The target is TusB, a sulfurtransferase from Desulfovibrionaceae, and the binder is a nanobody of 116 residues.

Target sequence: MEQVLVKVYGSITPADDALLRAAQSVAEEAVSLSGDMLLVSHEGIYFMMEDFLAAIKPCLRAGCEGRIDYIDVDEWTLTRYWIRDGIITHSTAGLNHVMDHSGH

Starting nanobody: EVQLVESGGGLVQAGGSLRLFCAASGFIISDYRPAWLRQAPGKRREWVALIYKSGTIYYADSVKDRFTISRDNAKNTVSLQMNSLKPEDTAIYFCARISRGAFALWGQGTQVTVSS

The predicted pose of the binder on its target:
């Protein structure tokens, strides 16, 4: 049975074909369009997150908004990437701290 | 200074073998998850082999049973033994250290060229 060590989930909107193709060039099976929203969904042993972000960054325009969560199951951490007006920022925290603060 | 330096690349004929080495400086490799990545001409960088903190080893399907990753904690190195090499194994090979969120550090790479 395949182990899951990485989970990546998120969305970016608005998304066009250029953004989708850039995302697909790194992670074809992990991305799809739902309307004008690019969805990212991946569970597996690895995800080339730095290559993924580098590929999509030239296609992020003013007005693009989104969030992508990168979960490292082995280290139990979350790296959260925000896309605001086409600009990517991020932070990393332990999942216990994130779950406590989120209260979900 | 924190660095990873790859070596051992070269030209080899198909069916041959090659051993790559990765020397870590500025940190202890056994405190992290070492990995080998590769980037073939015209392709995106892909994962090849990984050692988990538990010691469990995973390989990409394309190299399974032909490549062996190992770690030498006394020398602070990681190696990749590559057997039964094929032309499609031609790539720049990178040693990487997995940190929170992604592959956070990798070296300059070493070229492996497999000729027919």
């Amino acid at each position: 049975m395949e182990q899951v060590l990485v989970k990546v989930y998120g969305s970016i909107t608005p998304a066009d074909d250029a953004l989708l193709r850039a995302a697909q060039s790194v992670a074809e099976e992990a991305v799809s369009l739902s309307g004008d929203m690019l969805l990212v969904s991946h569970e597996g042993i690895y995800f080339m997150m730095e290559d993924f972000l580098a590929a999509i960054k030239p296609c992020l325009r003013a007005g693009c908004e989104g969030r992508i969560d990168y979960i490292d199951v082995d280290e139990w951490t979350l790296t959260r990437y925000w896309i605001r007006d086409g600009i990517i920022t991020h932070s990393t925290a332990g999942l216990n701290h994130v779950m406590d603060h989120s209260g979900h | 200074e924190v660095q990873l330096v790859e070596s051992g690349g070269g030209l080899v004929q198909a069916g041959g073998s090659l051993r790559l080495f990765c020397a870590a400086s500025g940190f202890i490799i056994s405190d992290y998850r070492p990995a080998w990545l590769r980037q073939a001409p015209g392709k995106r960088r892909e994962w090849v082999a990984l050692i988990y903190k538990s010691g469990t080893i995973y390989y990409a399907d394309s190299v399974k049973d032909r490549f062996t990753i190992s770690r030498d904690n006394a020398k602070n190195t990681v190696s990749l033994q590559m057997n039964s090499l094929k032309p499609e194994d031609t790539a720049i090979y990178f040693c990487a250290r997995i940190s929170r969120g992604a592959f956070a550090l990798w070296g300059q790479g070493t070229q492996v060229t497999v000729s027919s």

The site on TusB spans helices, strands and loops. It includes nonpolar and aromatic residues, such as L5, I45, Y46 and M48, and acidic ones, such as E50, D51, D72, D74 and E75. Numbering runs sequentially along each chain, without an antibody scheme.

All structures and binding changes here are computed by a model, not measured. Each design is compared with the parent, the best design up to that point, and every substitution is in the nanobody.

What happens with F103→S, which swaps an aromatic ring in CDR3 for a small polar group?

Result: The design is predicted to bind worse. F103 only grazes target E50, and with serine the model cannot place the nanobody reliably. So faint a contact does not explain the loss, and the starting design remains the parent.

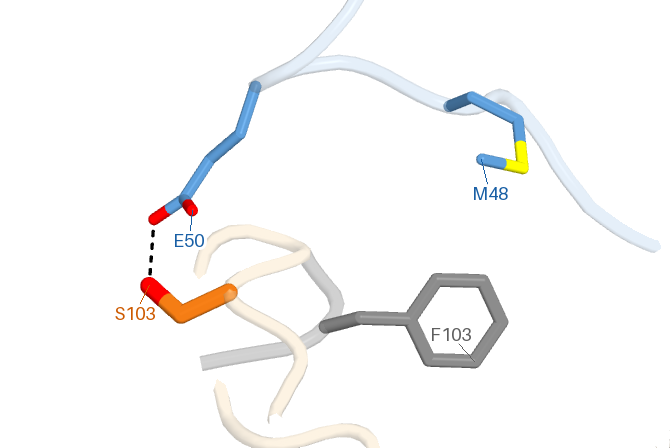
F103→S near target M48 and E50, with the old side chain in gray, the new one in orange and target residues in blue. Dashes in these pictures mark polar contacts in a single prediction; some don't hold up in repeat predictions, and the text doesn't count them.

How does S99→N, a somewhat larger polar side chain in CDR3, fare?

Result: This substitution is predicted to be harmful. S99 has no stable contact with the target, yet the asparagine design has no dependable pose. The effect may be on the shape of the loop, though the contacts cannot tell us. Serine stays.

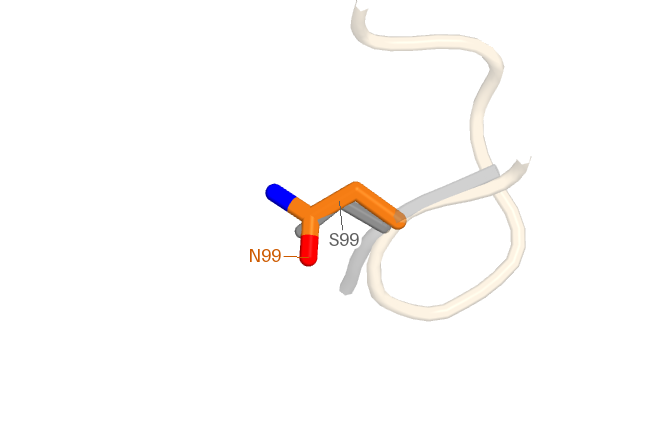
S99→N, with no target residue close enough to be drawn.

What does A104→H do, putting a polar ring in place of a methyl group in CDR3?

Result: The model predicts better binding. A104 only brushes target E50. Histidine lies against target Y46, hydrogen bonds to it, and also makes a backbone hydrogen bond to E50. A ring that can both cover a surface and form hydrogen bonds seems well matched to a tyrosine beside a carboxylate. This design becomes the parent.

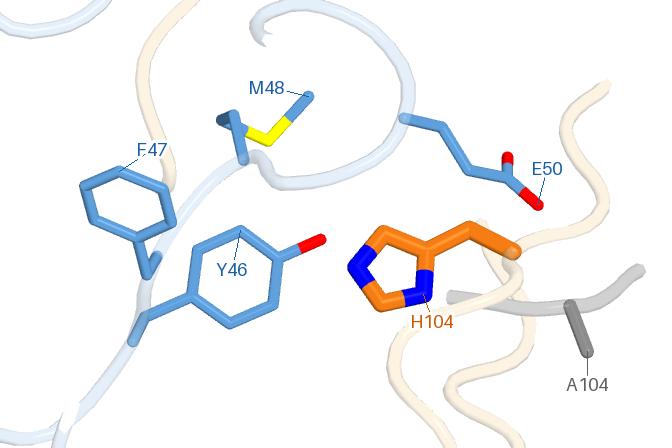
A104→H with target Y46, F47, M48 and E50.

What does F103→S do in a parent that carries H104?

Result: Here it is predicted to be helpful. In this parent F103 rests against target H90, whereas serine only skims target E50. The gains are elsewhere: binder R33 adds close contact and a salt bridge with target E75, and binder K53 gains a backbone hydrogen bond to target D74.

Removing the ring may let the nanobody settle toward these acidic residues once H104 anchors CDR3. The same substitution has thus given opposite predictions in parents that differ by one neighboring residue. S103 is carried forward with H104.

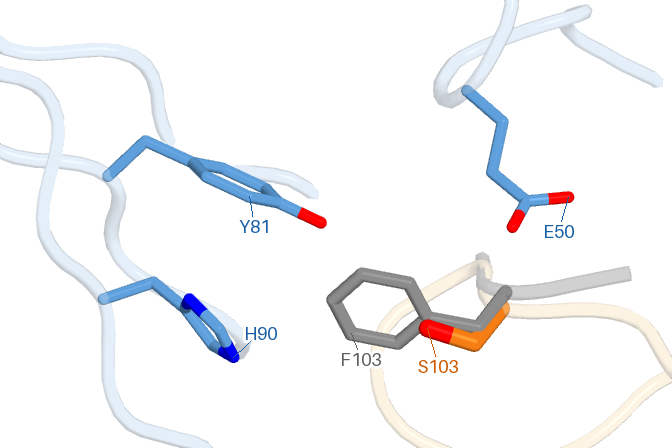
F103→S with target E50, Y81 and H90.

What follows from G101→L, which gives a CDR3 glycine a branched, nonpolar side chain?

Result: Predicted binding is far worse. G101 makes a backbone hydrogen bond to target Y81, and with leucine no trustworthy pose emerges. Glycine can adopt backbone angles and fit spaces that other residues cannot, and either property could matter here. The parent keeps it.

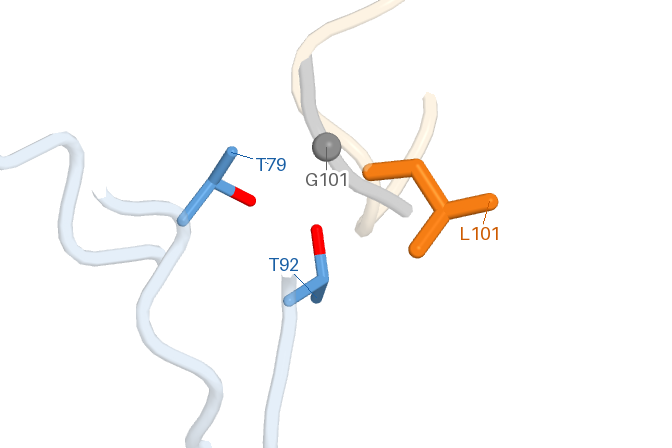
G101→L with target T79 and T92.

What about S103→K, which puts a positive charge near target E50?

Result: Lysine is predicted to be harmful. Like serine, it makes only glancing contact with E50, and no salt bridge forms. Binder R33 also loses its close fit against target E75. An opposite charge nearby does not guarantee an ion pair, and S103 is retained.

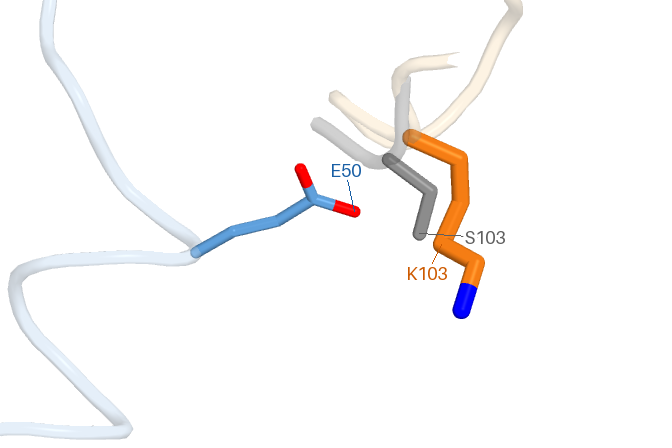
S103→K with target E50.

How does K53→R, an exchange of one positive side chain for another in CDR2, compare?

Result: This design is predicted to bind better. Both residues lie against target D74 and E75, form a salt bridge with E75 and make a backbone hydrogen bond to D74. The one difference is that binder I98 loses contact with target Y46, so the contacts do not explain the gain. Arginine's broad, flat charged group may simply pair better with the carboxylate. R53 joins H104 and S103 in the parent.

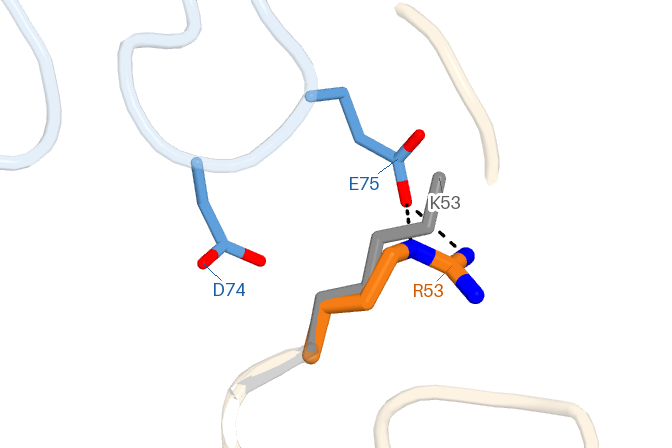
K53→R with target D74 and E75.

What is the effect of Y58→F, which removes a hydroxyl group in CDR2?

Result: The substitution is predicted to be very harmful. Y58 touches target Q3, L5 and I45, while phenylalanine keeps L5 and I45 but loses Q3. Binder R53 also loses its backbone hydrogen bond to target D74, although binder R33 gains contact with D74 and binder I98 with target Y46. The hydroxyl probably helps seat the ring beside the polar glutamine, to which it hydrogen bonds in the starting design. Tyrosine stays.

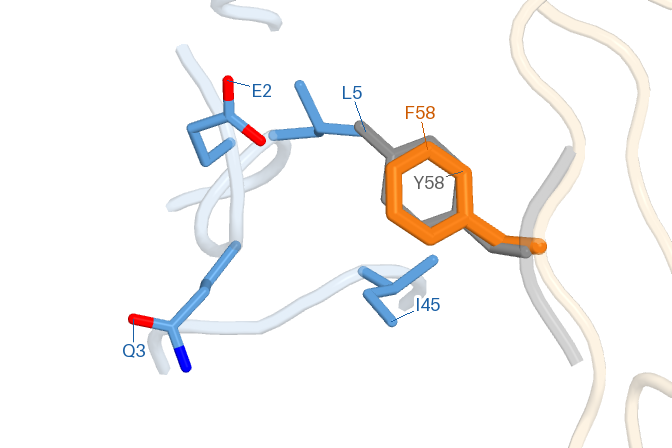
Y58→F with target E2, Q3, L5 and I45.

What comes of R33→N, a shorter, neutral side chain in CDR1?

Result: The prediction is much worse binding. R33 forms salt bridges with target D72, D74 and E75 and also lies against E75. With asparagine, the model finds no convincing arrangement of the complex. Asparagine has neither the charge nor the reach of arginine, and this acidic cluster probably calls for them. The parent is unchanged.

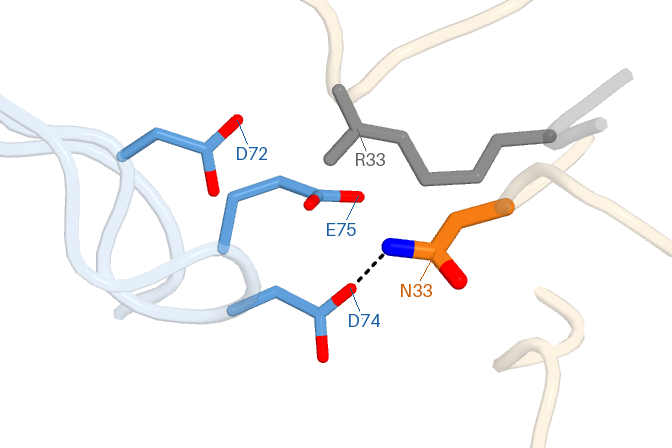
R33→N with target D72, D74 and E75.

How does G101→T, with a side chain smaller and more polar than leucine's, turn out?

Result: Threonine is predicted to bind far worse. In the current parent, G101 only just reaches target T79 and T92. Threonine makes a backbone hydrogen bond to target Y81 and presses against T92, while binder R100 gains contact with target E75. These added contacts do not account for the loss, which may instead reflect strain in the loop. Glycine remains.

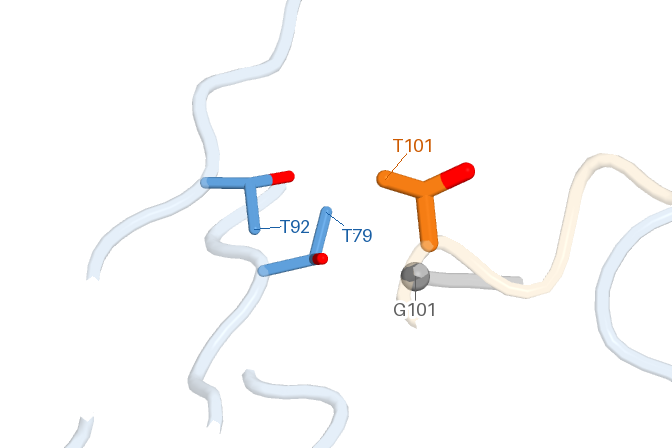
G101→T with target T79 and T92.

What does Y52→R do, replacing a CDR2 ring with a positive charge beside target D74?

Result: The model predicts that it is harmful. Y52 sits against target L5 and D74 and hydrogen bonds to the backbone of target I45. Arginine keeps the L5 and D74 contacts and adds a salt bridge with D74, but gives up the bond to I45.

Binder R53 also loses its backbone hydrogen bond to D74, and binder L50 leaves target Y46 as binder I98 comes to touch it. With R33 already paired to D74, another charge may be worth less than the tyrosine's hydrogen bond. Y52 is kept.

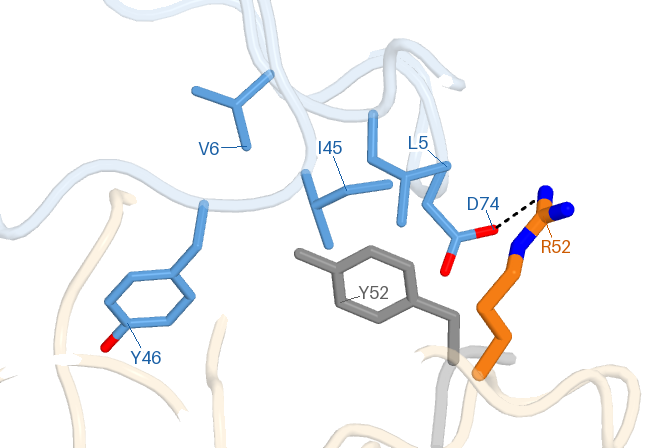
Y52→R with target L5, V6, I45, Y46 and D74.

What happens when A102→Y brings a large aromatic side chain into CDR3?

Result: The design is predicted to bind much worse. A102 nestles against target M49 and Y70, whereas tyrosine meets target Y81 and H90 instead. Binder I98 gains contact with target Y46, and binder R100 with target T77. The switch of partners suggests that the ring cannot fit where the methyl group sits and displaces the loop. The substitution is dropped.

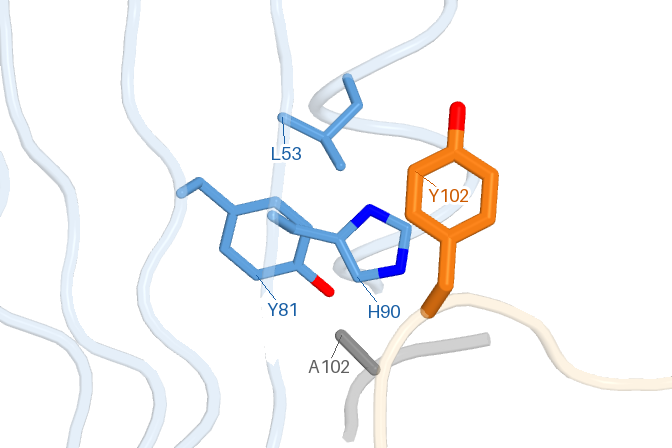
A102→Y with target L53, Y81 and H90, showing the old binder laid onto the new pose.

And what happens when A102→G removes that side chain altogether?

Result: Glycine is predicted to be helpful. The alanine's contacts with target M49 and Y70 give way to a hydrogen bond between the backbones of G102 and target E50. Binder H104 gains a further hydrogen bond to E50, framework residue W106 comes to rest against E50, and binder I98 touches target Y46.

Taken with the tyrosine design, this suggests that position 102 is short of room and that glycine lets the loop draw closer to E50. The parent now carries G102, S103, H104 and R53.

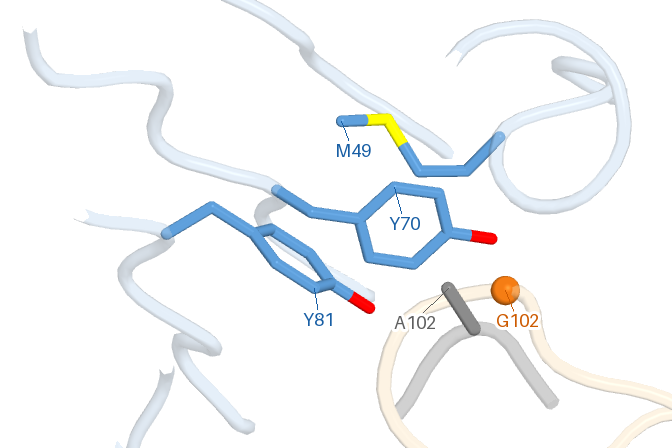
A102→G with target M49, Y70 and Y81.

How does H104→L, a nonpolar side chain of similar size in CDR3, compare?

Result: Leucine is predicted to be strongly harmful. H104 fits against target Y46 and E50 and hydrogen bonds to both, while leucine keeps only the backbone hydrogen bond to E50. Binder L37 and L50 also lose touch with Y46, as does binder R53 with the side of target D74. Since both alanine and leucine fall short of histidine, its polar ring seems to matter more than bulk alone. H104 stays.

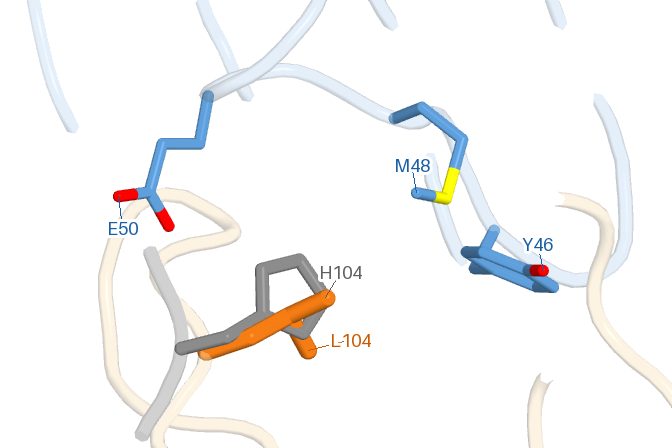
H104→L with target Y46, M48 and E50.

What does S99→G do, adding another glycine to CDR3?

Result: It is predicted to be harmless, with binding about the same. Neither residue holds a lasting contact with the target. Binder R53 loses its close fit with target D74, binder I98 leaves target Y46, and binder G102 loses its backbone bond to target E50, yet the outcome hardly moves. Position 99 seems to accept small residues more readily than asparagine. With no gain, the parent keeps serine.

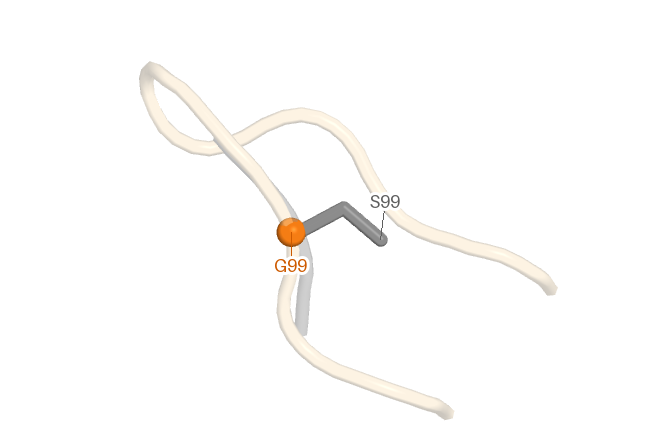
S99→G, with no target residue near enough to appear.

How does G101→N fare in a parent with glycine at 102?

Result: Binding is predicted to be far worse. In this parent G101 makes the backbone hydrogen bond to target Y81, and asparagine keeps it while adding contact with target T79. Binder R100 now meets target D72, E75 and T77, but binder R33 loses its salt bridge with target D74 and its close fit with E75. Framework residue R44 loses its hydrogen bond to the backbone of target V26. The side chain appears to disturb the interface well beyond its own loop, and it is not carried forward.

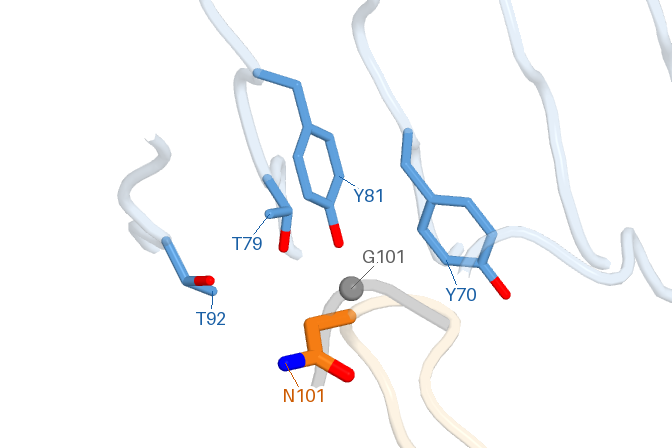
G101→N with target Y70, T79, Y81 and T92.

What about G101→S, a smaller polar side chain at the same position?

Result: Serine, too, is predicted to be very harmful. It keeps glycine's bond to target Y81 and touches target T79, while binder R100 gains contact with target E75 and T77. Binder R33 loses its close fit with E75, and binder R44 leaves target V26 and forms a salt bridge with target E28. Leucine, threonine, asparagine and serine all fare much worse despite their different chemistry, which points to a need for glycine's flexibility or lack of bulk. The parent stands.

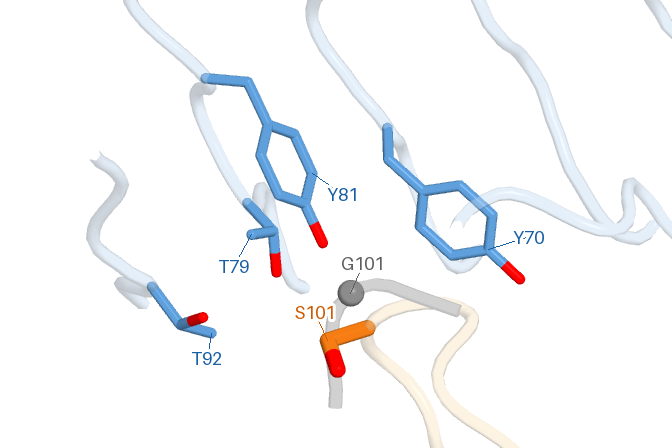
G101→S with target Y70, T79, Y81 and T92.

The best design overall is K53→R + A102→G + F103→S + A104→H. It is predicted to bind far better than the starting nanobody, and the model is confident of its interface.

Final nanobody: EVQLVESGGGLVQAGGSLRLFCAASGFIISDYRPAWLRQAPGKRREWVALIYRSGTIYYADSVKDRFTISRDNAKNTVSLQMNSLKPEDTAIYFCARISRGGSHLWGQGTQVTVSS

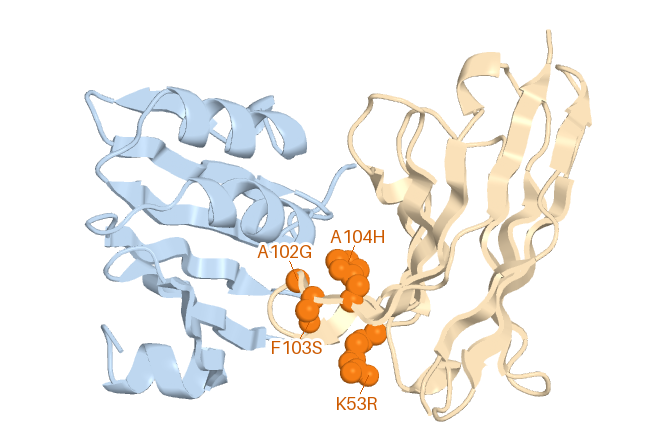
The whole final complex, with the target in pale blue, the binder in pale orange and the side chains that differ from the start as orange spheres.

Against this face of TusB, the predictions favor long, positive side chains at the acidic cluster of D72, D74 and E75, supplied by arginines at binder positions 33 and 53. They favor tyrosines at binder positions 52 and 58, where the rings cover target L5 and the hydroxyls can reach polar partners, the backbone of target I45 and target Q3. At binder position 104 they favor histidine, which bonds to both target Y46 and E50.

Binder L37, R45, W47, L50, I98 and W106 cover the target patch of I45, Y46 and M48, while binder R44 and R45 pair with target E29 and D51. None of these binder positions is varied here, so their preferences remain untested.

The rest of CDR3 does best in the model when kept small: glycine at 101 and 102, whose backbones bond to target Y81 and E50, serine or glycine at 99, and serine at 103 once H104 is present. The predictions argue against any of the tested side chains at 101, bulk at 102, a neutral replacement for R33, leucine at 104 and loss of the Y58 hydroxyl. They also discourage adding positive charge at 52 or 103 merely because an acidic target residue is nearby.